Mutating a minibinder against a Sel1 repeat-containing protein

The target was a Sel1 repeat-containing protein, possibly a single domain of it. Its site was a mostly helical surface rich in arginine and lysine, together with a largely nonpolar C-terminal tail.

Target sequence: MIAQETAPTTSEEQGLPLPTPGMSGDDLFRLGMMYSTGQGGCPMDRVSAHMIFNLAAMKGSIEARVYRREMSQEMDREEISEAQKAARRWIDAGVVTLAA

Starting binder sequence: MNREEILEELERFLREFAPIARRGGPKLKEAYFIFSQLLIRVEGEFEQLEAEESEEEREEVRARIREIVRRFYALKERALEEAEREA

Predicted structure:
Amino acid sequence: MIAQETAPTTSEEQGLPLPTPGMSGDDLFRLGMMYSTGQGGCPMDRVSAHMIFNLAAMKGSIEARVYRREMSQEMDREEISEAQKAARRWIDAGVVTLAA
Amino acid sequence: MNREEILEELERFLREFAPIARRGGPKLKEAYFIFSQLLIRVEGEFEQLEAEESEEEREEVRARIREIVRRFYALKERALEEAEREA
Repeated sequence: MIAQETAPTTSEEQGLPLPTPGMSGDDLFRLGMMYSTGQGGCPMDRVSAHMIFNLAAMKGSIEARVYRREMSQEMDREEISEAQKAARRWIDAGVVTLAA
Repeated sequence: MNREEILEELERFLREFAPIARRGGPKLKEAYFIFSQLLIRVEGEFEQLEAEESEEEREEVRARIREIVRRFYALKERALEEAEREA
């Protein structure tokens, strides 16, 4: 069983579904759901799910903003901090274009 | 720094600006998207602020929050001027 953690900036060889710049907010929301439930080839991983919901929300997913908040309620402080830092790394890698 | 007061003020503006952007041209629609993005970012920073135990990291988070809020209000001023020009 492949157990994969928070995605690095270059992890194509790992085979896990990862955020890409071409994904819409809705695509990212569905990816976040896969990590939240452990489906679609994703391990169940709350930190990854929270991070991806964050990116999805930034790309306009209304549902992802809600799910990010709900996921936080089930996570401890270290997990939340890790997820927020991970989201920032993915933004820096260009997955979400921050305006202005 | 008061999380609830800041978020409520930003969310209220976004709710009020939405119909203006919907009827406006491309510049106002882009501004709405940026406001929305900034709101999502500051909300996440407040979440991190409550999660961080290190005072050094908390102050870094606070600095990012202040900058996001500053950018929001600067954009608000420009967006309202543009809305007046389009009217």

The 87-residue binder met the target mainly through its second helix. All structures and binding effects described here were computed, and none was measured experimentally. Each candidate was made by mutating the best design so far, and its mutations were discarded unless noted as kept.

1. The first candidate combined L39->K and Q48->H in helix 2. L39 had grazed target R65, while Q48 had rested on target Q84 and hydrogen-bonded to R88. These mutations yielded a far looser predicted binder. No reliable complex emerged, but lysine may have been repelled by the arginine, and histidine may have fitted poorly in place of glutamine.

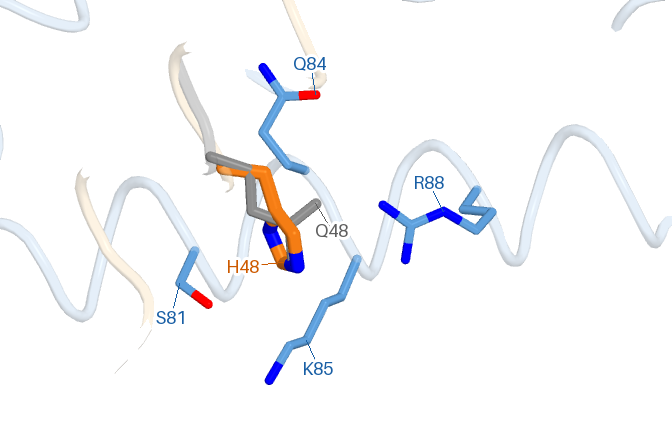
Q48->H is overlaid on the earlier pose near target S81, Q84, K85 and R88, with the old side chain gray, the new one orange and target residues blue. Here and below, any dashes link polar atoms that lie close in one sampled model; a bond that most other predictions lack is treated as absent in the text.

2. I40->T was paired with E47->M. I40 had packed against target A57, M58 and R65, and E47 had hydrogen-bonded to target H50, S72 and Q84. The predicted affinity trailed that of the best design so far. The binding geometry was uncertain, though the smaller, more polar threonine probably covered the nonpolar patch less well.

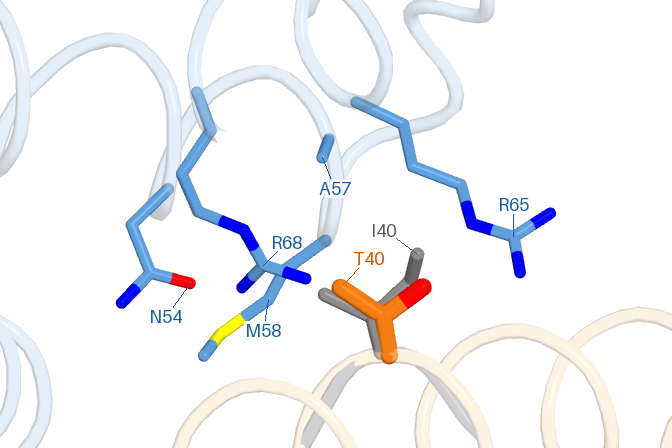
I40->T is overlaid on the earlier pose near target A57, M58 and R65.

3. I40->F and Q48->E changed the same isoleucine and the glutamine beside target Q84 and R88. The variant was predicted to be strongly affinity-lowering. It could not be placed with confidence; one possibility was that the aromatic ring was too bulky for the patch.

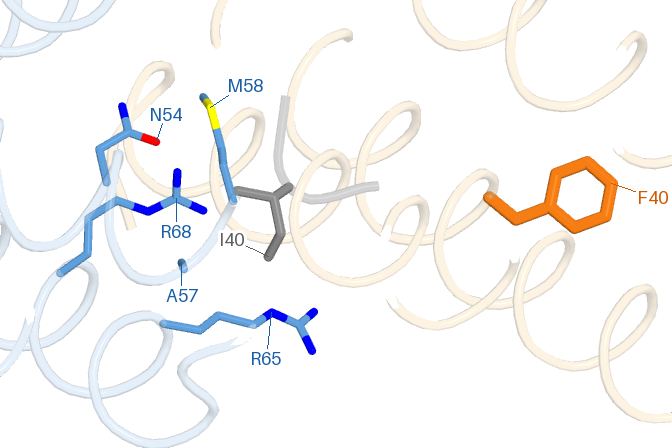
I40->F appears on the earlier pose beside target A57, M58 and R65.

4. E43->D and E52->D shortened two acidic side chains. E43 had formed salt bridges with target R65, R68 and R69, and E52, in a loop, had engaged target S81 and K85. Predicted affinity fell sharply, leaving no dependable pose. Since charge was preserved, reach probably mattered at one or both positions.

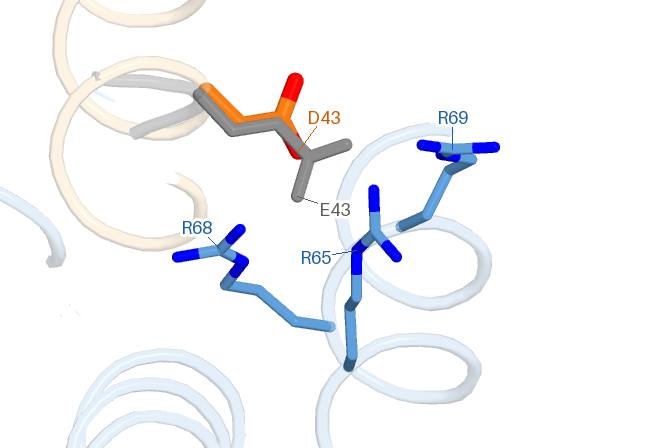
E43->D is set on the earlier pose among target R65, R68 and R69.

5. E11->Y in helix 1 and E43->R replaced two glutamates that had both paired with target R65. The result was a much looser binder in the prediction. Its placement was unresolved, but a positive charge facing three target arginines would be expected to turn attraction into repulsion.

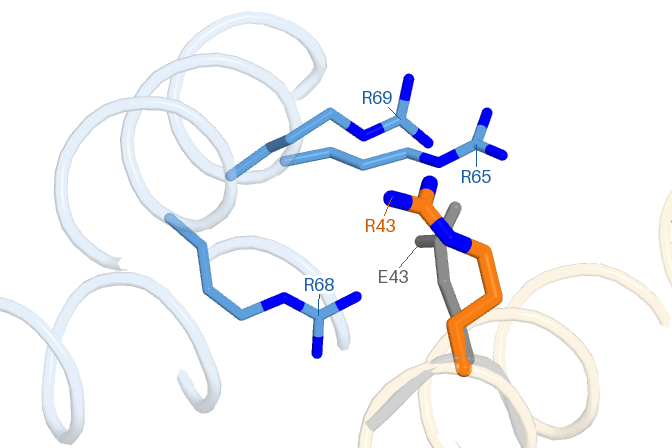
E43->R is set on the earlier pose among target R65, R68 and R69.

6. I40->W and A51->Y put large rings where isoleucine had met target A57 and M58 and alanine had met target R77 and I80. The modelled affinity lagged far behind that of the best design so far. No convincing complex formed, and either ring could have crowded the interface.

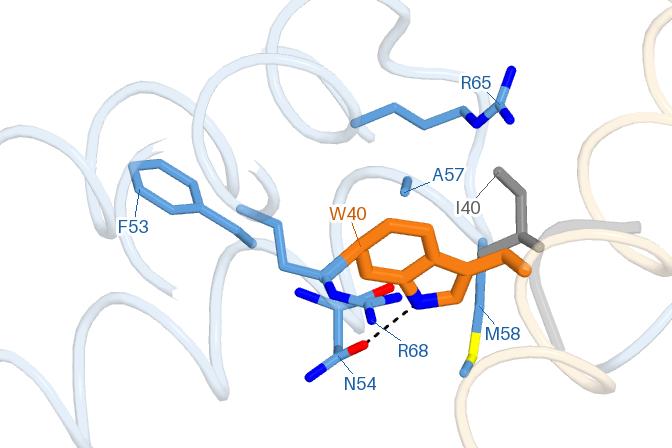
I40->W is shown with target F53, N54, A57 and M58.

7. E47->D came with R64->E in helix 3. E47 had hydrogen-bonded to target H50, S72 and Q84, while R64 had lain against the like-charged target R88. The variant was predicted to be affinity-enhancing, and both mutations were kept. D47 only brushed target S72 and I80, and E64 scarcely reached target R88. Relief of repulsion plausibly outweighed the lost hydrogen bonds, although neither mutation was tested alone.

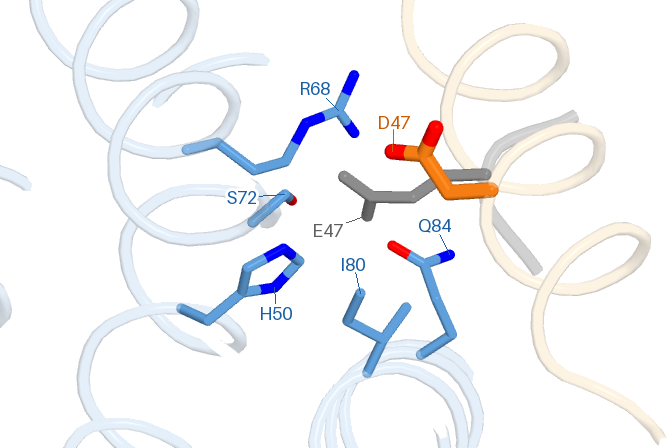
E47->D is shown with target H50, S72, I80 and Q84.

8. G44->P and E52->K altered a glycine whose backbone had hydrogen-bonded to target Q84 and a glutamate that had paired with target K85. Predicted affinity dropped steeply, and the pose became uncertain. Proline, lacking a backbone amide hydrogen, may have distorted helix 2, while lysine brought like charges together.

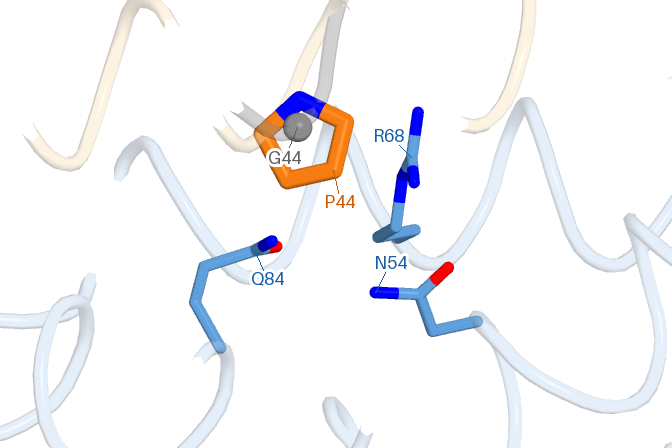
G44->P is overlaid on the earlier pose near target N54, R68 and Q84.

9. E50->D and A51->Q lay at the end of helix 2, where E50 had skimmed target R77 and A51 had nestled against target R77 and I80. Together they yielded a far looser modelled binder. No trustworthy arrangement was found, but glutamine, like tyrosine earlier, may have needed more room than position 51 offered.

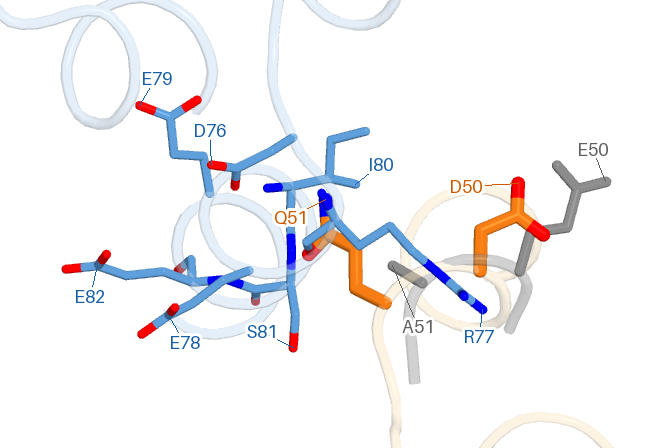
A51->Q and E50->D appear on the earlier pose near target R77, I80 and S81.

10. I34->A and E57->W replaced an isoleucine that had packed against target A99 and a helix 3 glutamate that had paired with target K85. The predicted affinity far exceeded that of the best design so far, and both were kept. The new residues touched the target only lightly, but binder Q37 gained packing against target M58, and binder L38 against target A100. The smaller alanine may have let helix 2 settle closer to the tail.

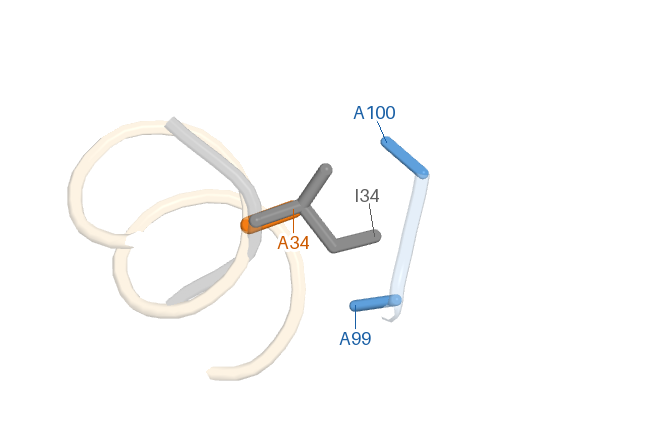
I34->A is shown with target A99 and A100.

11. E11->F and Q48->F substituted phenylalanine for the salt-bridge partner of target R65 and the glutamine resting on target Q84. The variant was computed to be severely affinity-lowering. It had no well-defined pose, and nonpolar rings probably suited these polar surroundings badly.

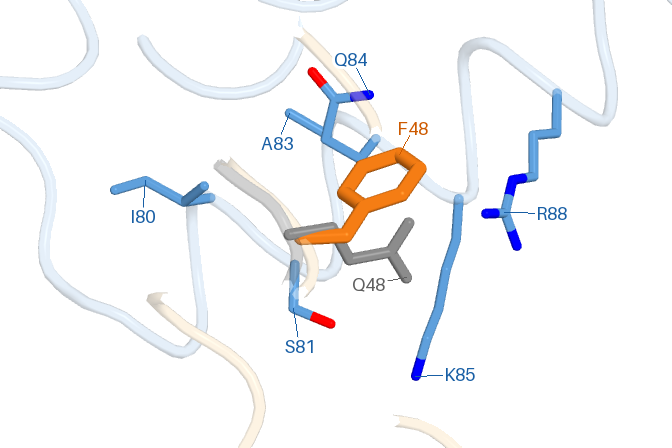
Q48->F is set on the earlier pose beside target Q84, K85 and R88.

12. I40->Y and G44->V enlarged residues one helical turn apart, which had contacted target A57 and M58, and target Q84, respectively. Predicted affinity went down markedly. Y40 hydrogen-bonded to target N54 and R68, and some contacts formed elsewhere, but V44 lacked glycine's backbone bond. Salt bridges from binder E11 to target R65 and binder E43 to target R68 also vanished, suggesting that the added bulk displaced the binder.

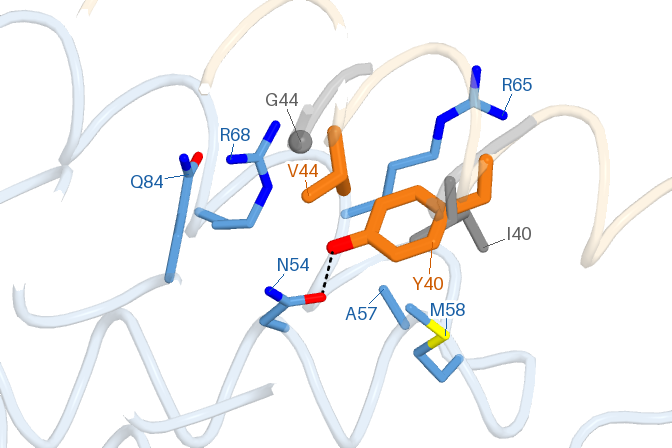
I40->Y and G44->V are shown with target N54, M58, R68 and Q84.

13. F33->Y and I40->D changed residues that had packed against target K59 and the target A57/M58 patch, respectively. They yielded a much looser predicted binder with no reliable placement. Despite the nearby arginines, burying a charge against nonpolar residues was probably costly.

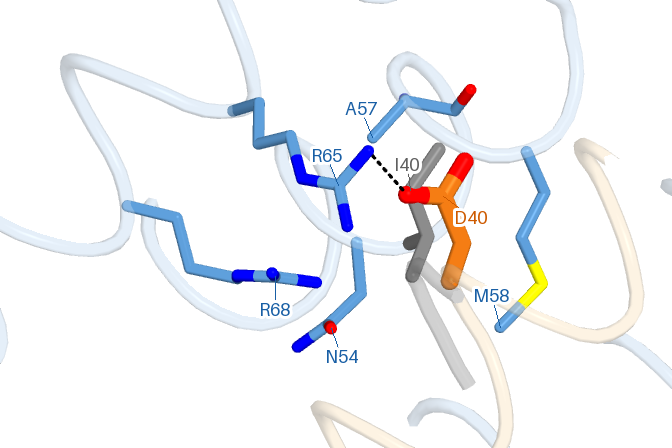
I40->D is shown with target A57, M58, R65 and R68.

14. E11->R reversed the charge paired with target R65, and Q48->E added one beside target Q84. The computed affinity fell far short of that of the best design so far. The complex was poorly defined, though repulsion between the arginines was a plausible contributor.

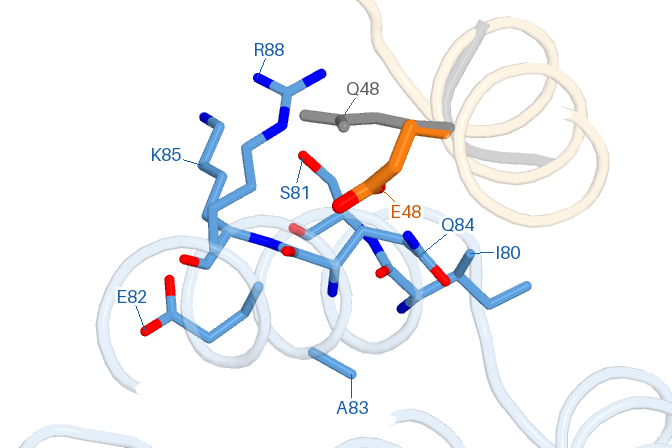
Q48->E is overlaid on the earlier pose near target Q84, K85 and R88.

15. W57->E and R71->K both lay in helix 3. W57 had grazed target K85, and R71 had hydrogen-bonded to the backbone of target A100. The variant was predicted to be affinity-enhancing, and both mutations were kept. E57 regained its salt bridge to target K85, while K71 packed against target A100. The restored bridge may explain the gain, which would also point to I34->A as the useful mutation in candidate 10.

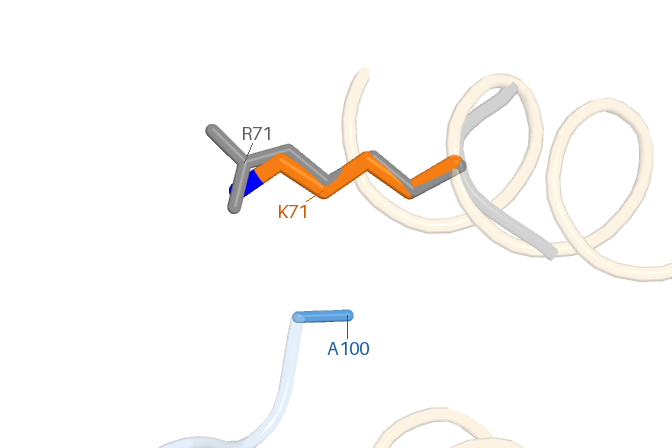
R71->K is shown with target A100.

16. F33->V and E57->F replaced the ring lying on target K59 and the glutamate paired with target K85. Predicted affinity went down. V33 met target A99 instead, and F57 lay against target K85 without a salt bridge. Binder A34 gained tail contacts, but binder R41 and K71 lost theirs, so the cost may have come from lost charge pairing or rearranged packing.

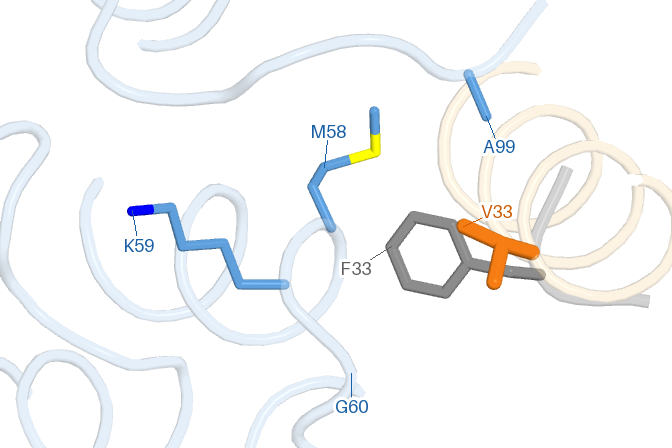
F33->V is shown with target M58, K59, G60 and A99.

17. G44->T and D47->E enlarged the glycine bonded to target Q84 and the aspartate brushing target S72 and I80. The pair yielded a far looser modelled binder. E47 formed a salt bridge with target R68, but binder positions 40 and 44 lost their backbone hydrogen bonds, and binder R41 left target M58 and L98. Branched threonine, like valine, probably pushed the helix away.

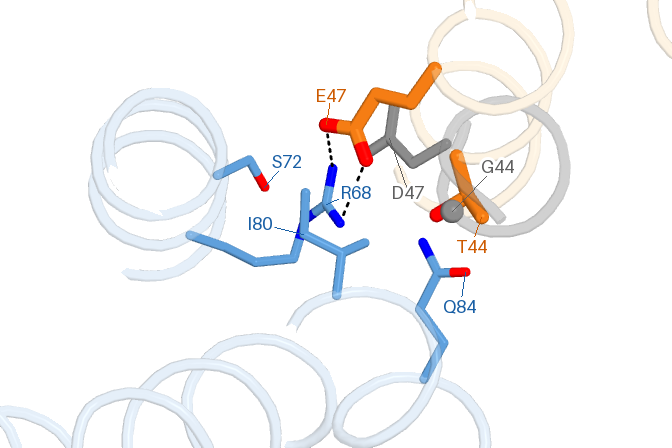
D47->E and G44->T are shown with target R68, S72, I80 and Q84.

18. Q48->E and E57->Q exchanged an amide and an acid. Q48 had contacted target Q84 and R88, and E57 had paired with target K85. The predicted affinity trailed that of the best design so far by a wide margin, with no credible pose. Net charge was unchanged, so its location seemed to matter, although the contacts did not explain why an acid near target R88 failed to compensate.

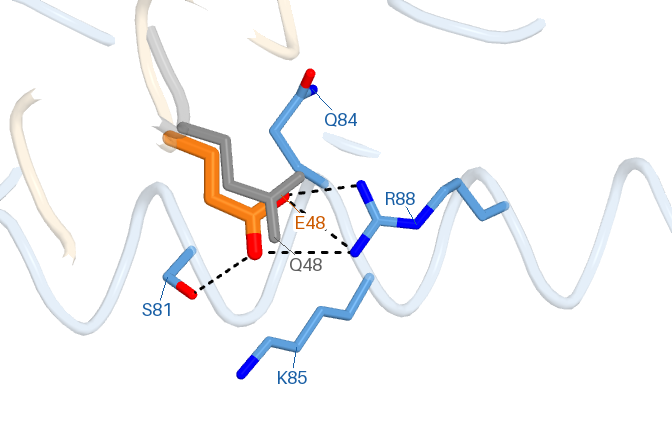
Q48->E is shown with target S81, Q84, K85 and R88.

19. F33->M and E43->R altered the ring against target K59 and the glutamate bridging target R65, R68 and R69. The variant was predicted to be strongly affinity-lowering and could not be positioned reliably. As in candidate 5, repulsion from the arginine cluster was the likeliest cause.

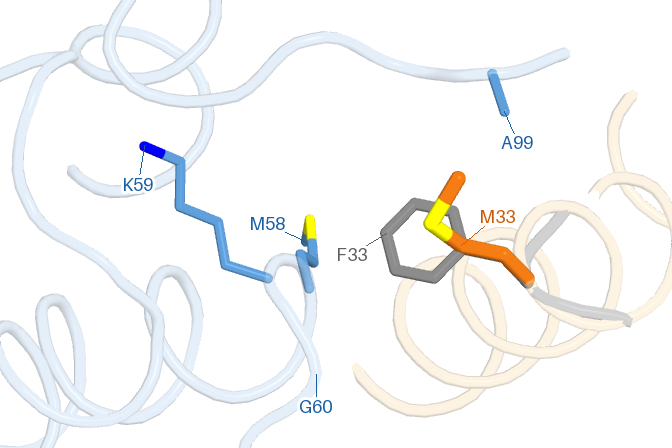
F33->M appears on the earlier pose beside target M58, K59, G60 and A99.

The best design overall was candidate 15, which carried I34->A, E47->D, R64->E and R71->K and was predicted to bind far more tightly than the start.

Final binder sequence: MNREEILEELERFLREFAPIARRGGPKLKEAYFAFSQLLIRVEGEFDQLEAEESEEEREEVRAEIREIVRKFYALKERALEEAEREA

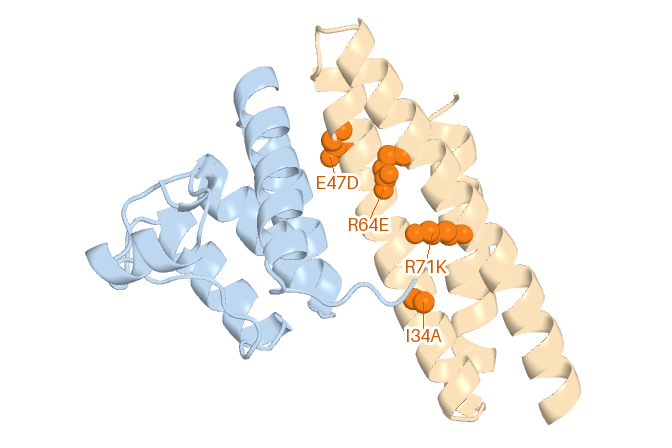
The final complex has the target in pale blue, the binder in pale orange and side chains that differ from the start as orange spheres.

Against this target, the predictions favored a closely seated helix flanked by acidic residues. Binder I40 supplied a medium-sized nonpolar side chain for target A57 and M58, while binder Q37, L38, R41 and K71 held the tail. Glutamates met the target's positive charges: E43 at target R65, R68 and R69, E11 at target R65, E45 at target R88, and E52 and E57 at target K85. Binder Q48 offered a neutral amide to target Q84 and R88, and binder F33 a ring to target K59.

The predictions also favored small residues at binder positions 34, 44 and 51. They disfavored aromatic or polar replacements at 40, proline or branching at 44, shortened acids at 43 and 52, and positive charges facing the target's arginines and lysines. Because every candidate carried two mutations, each single-position preference remained an inference.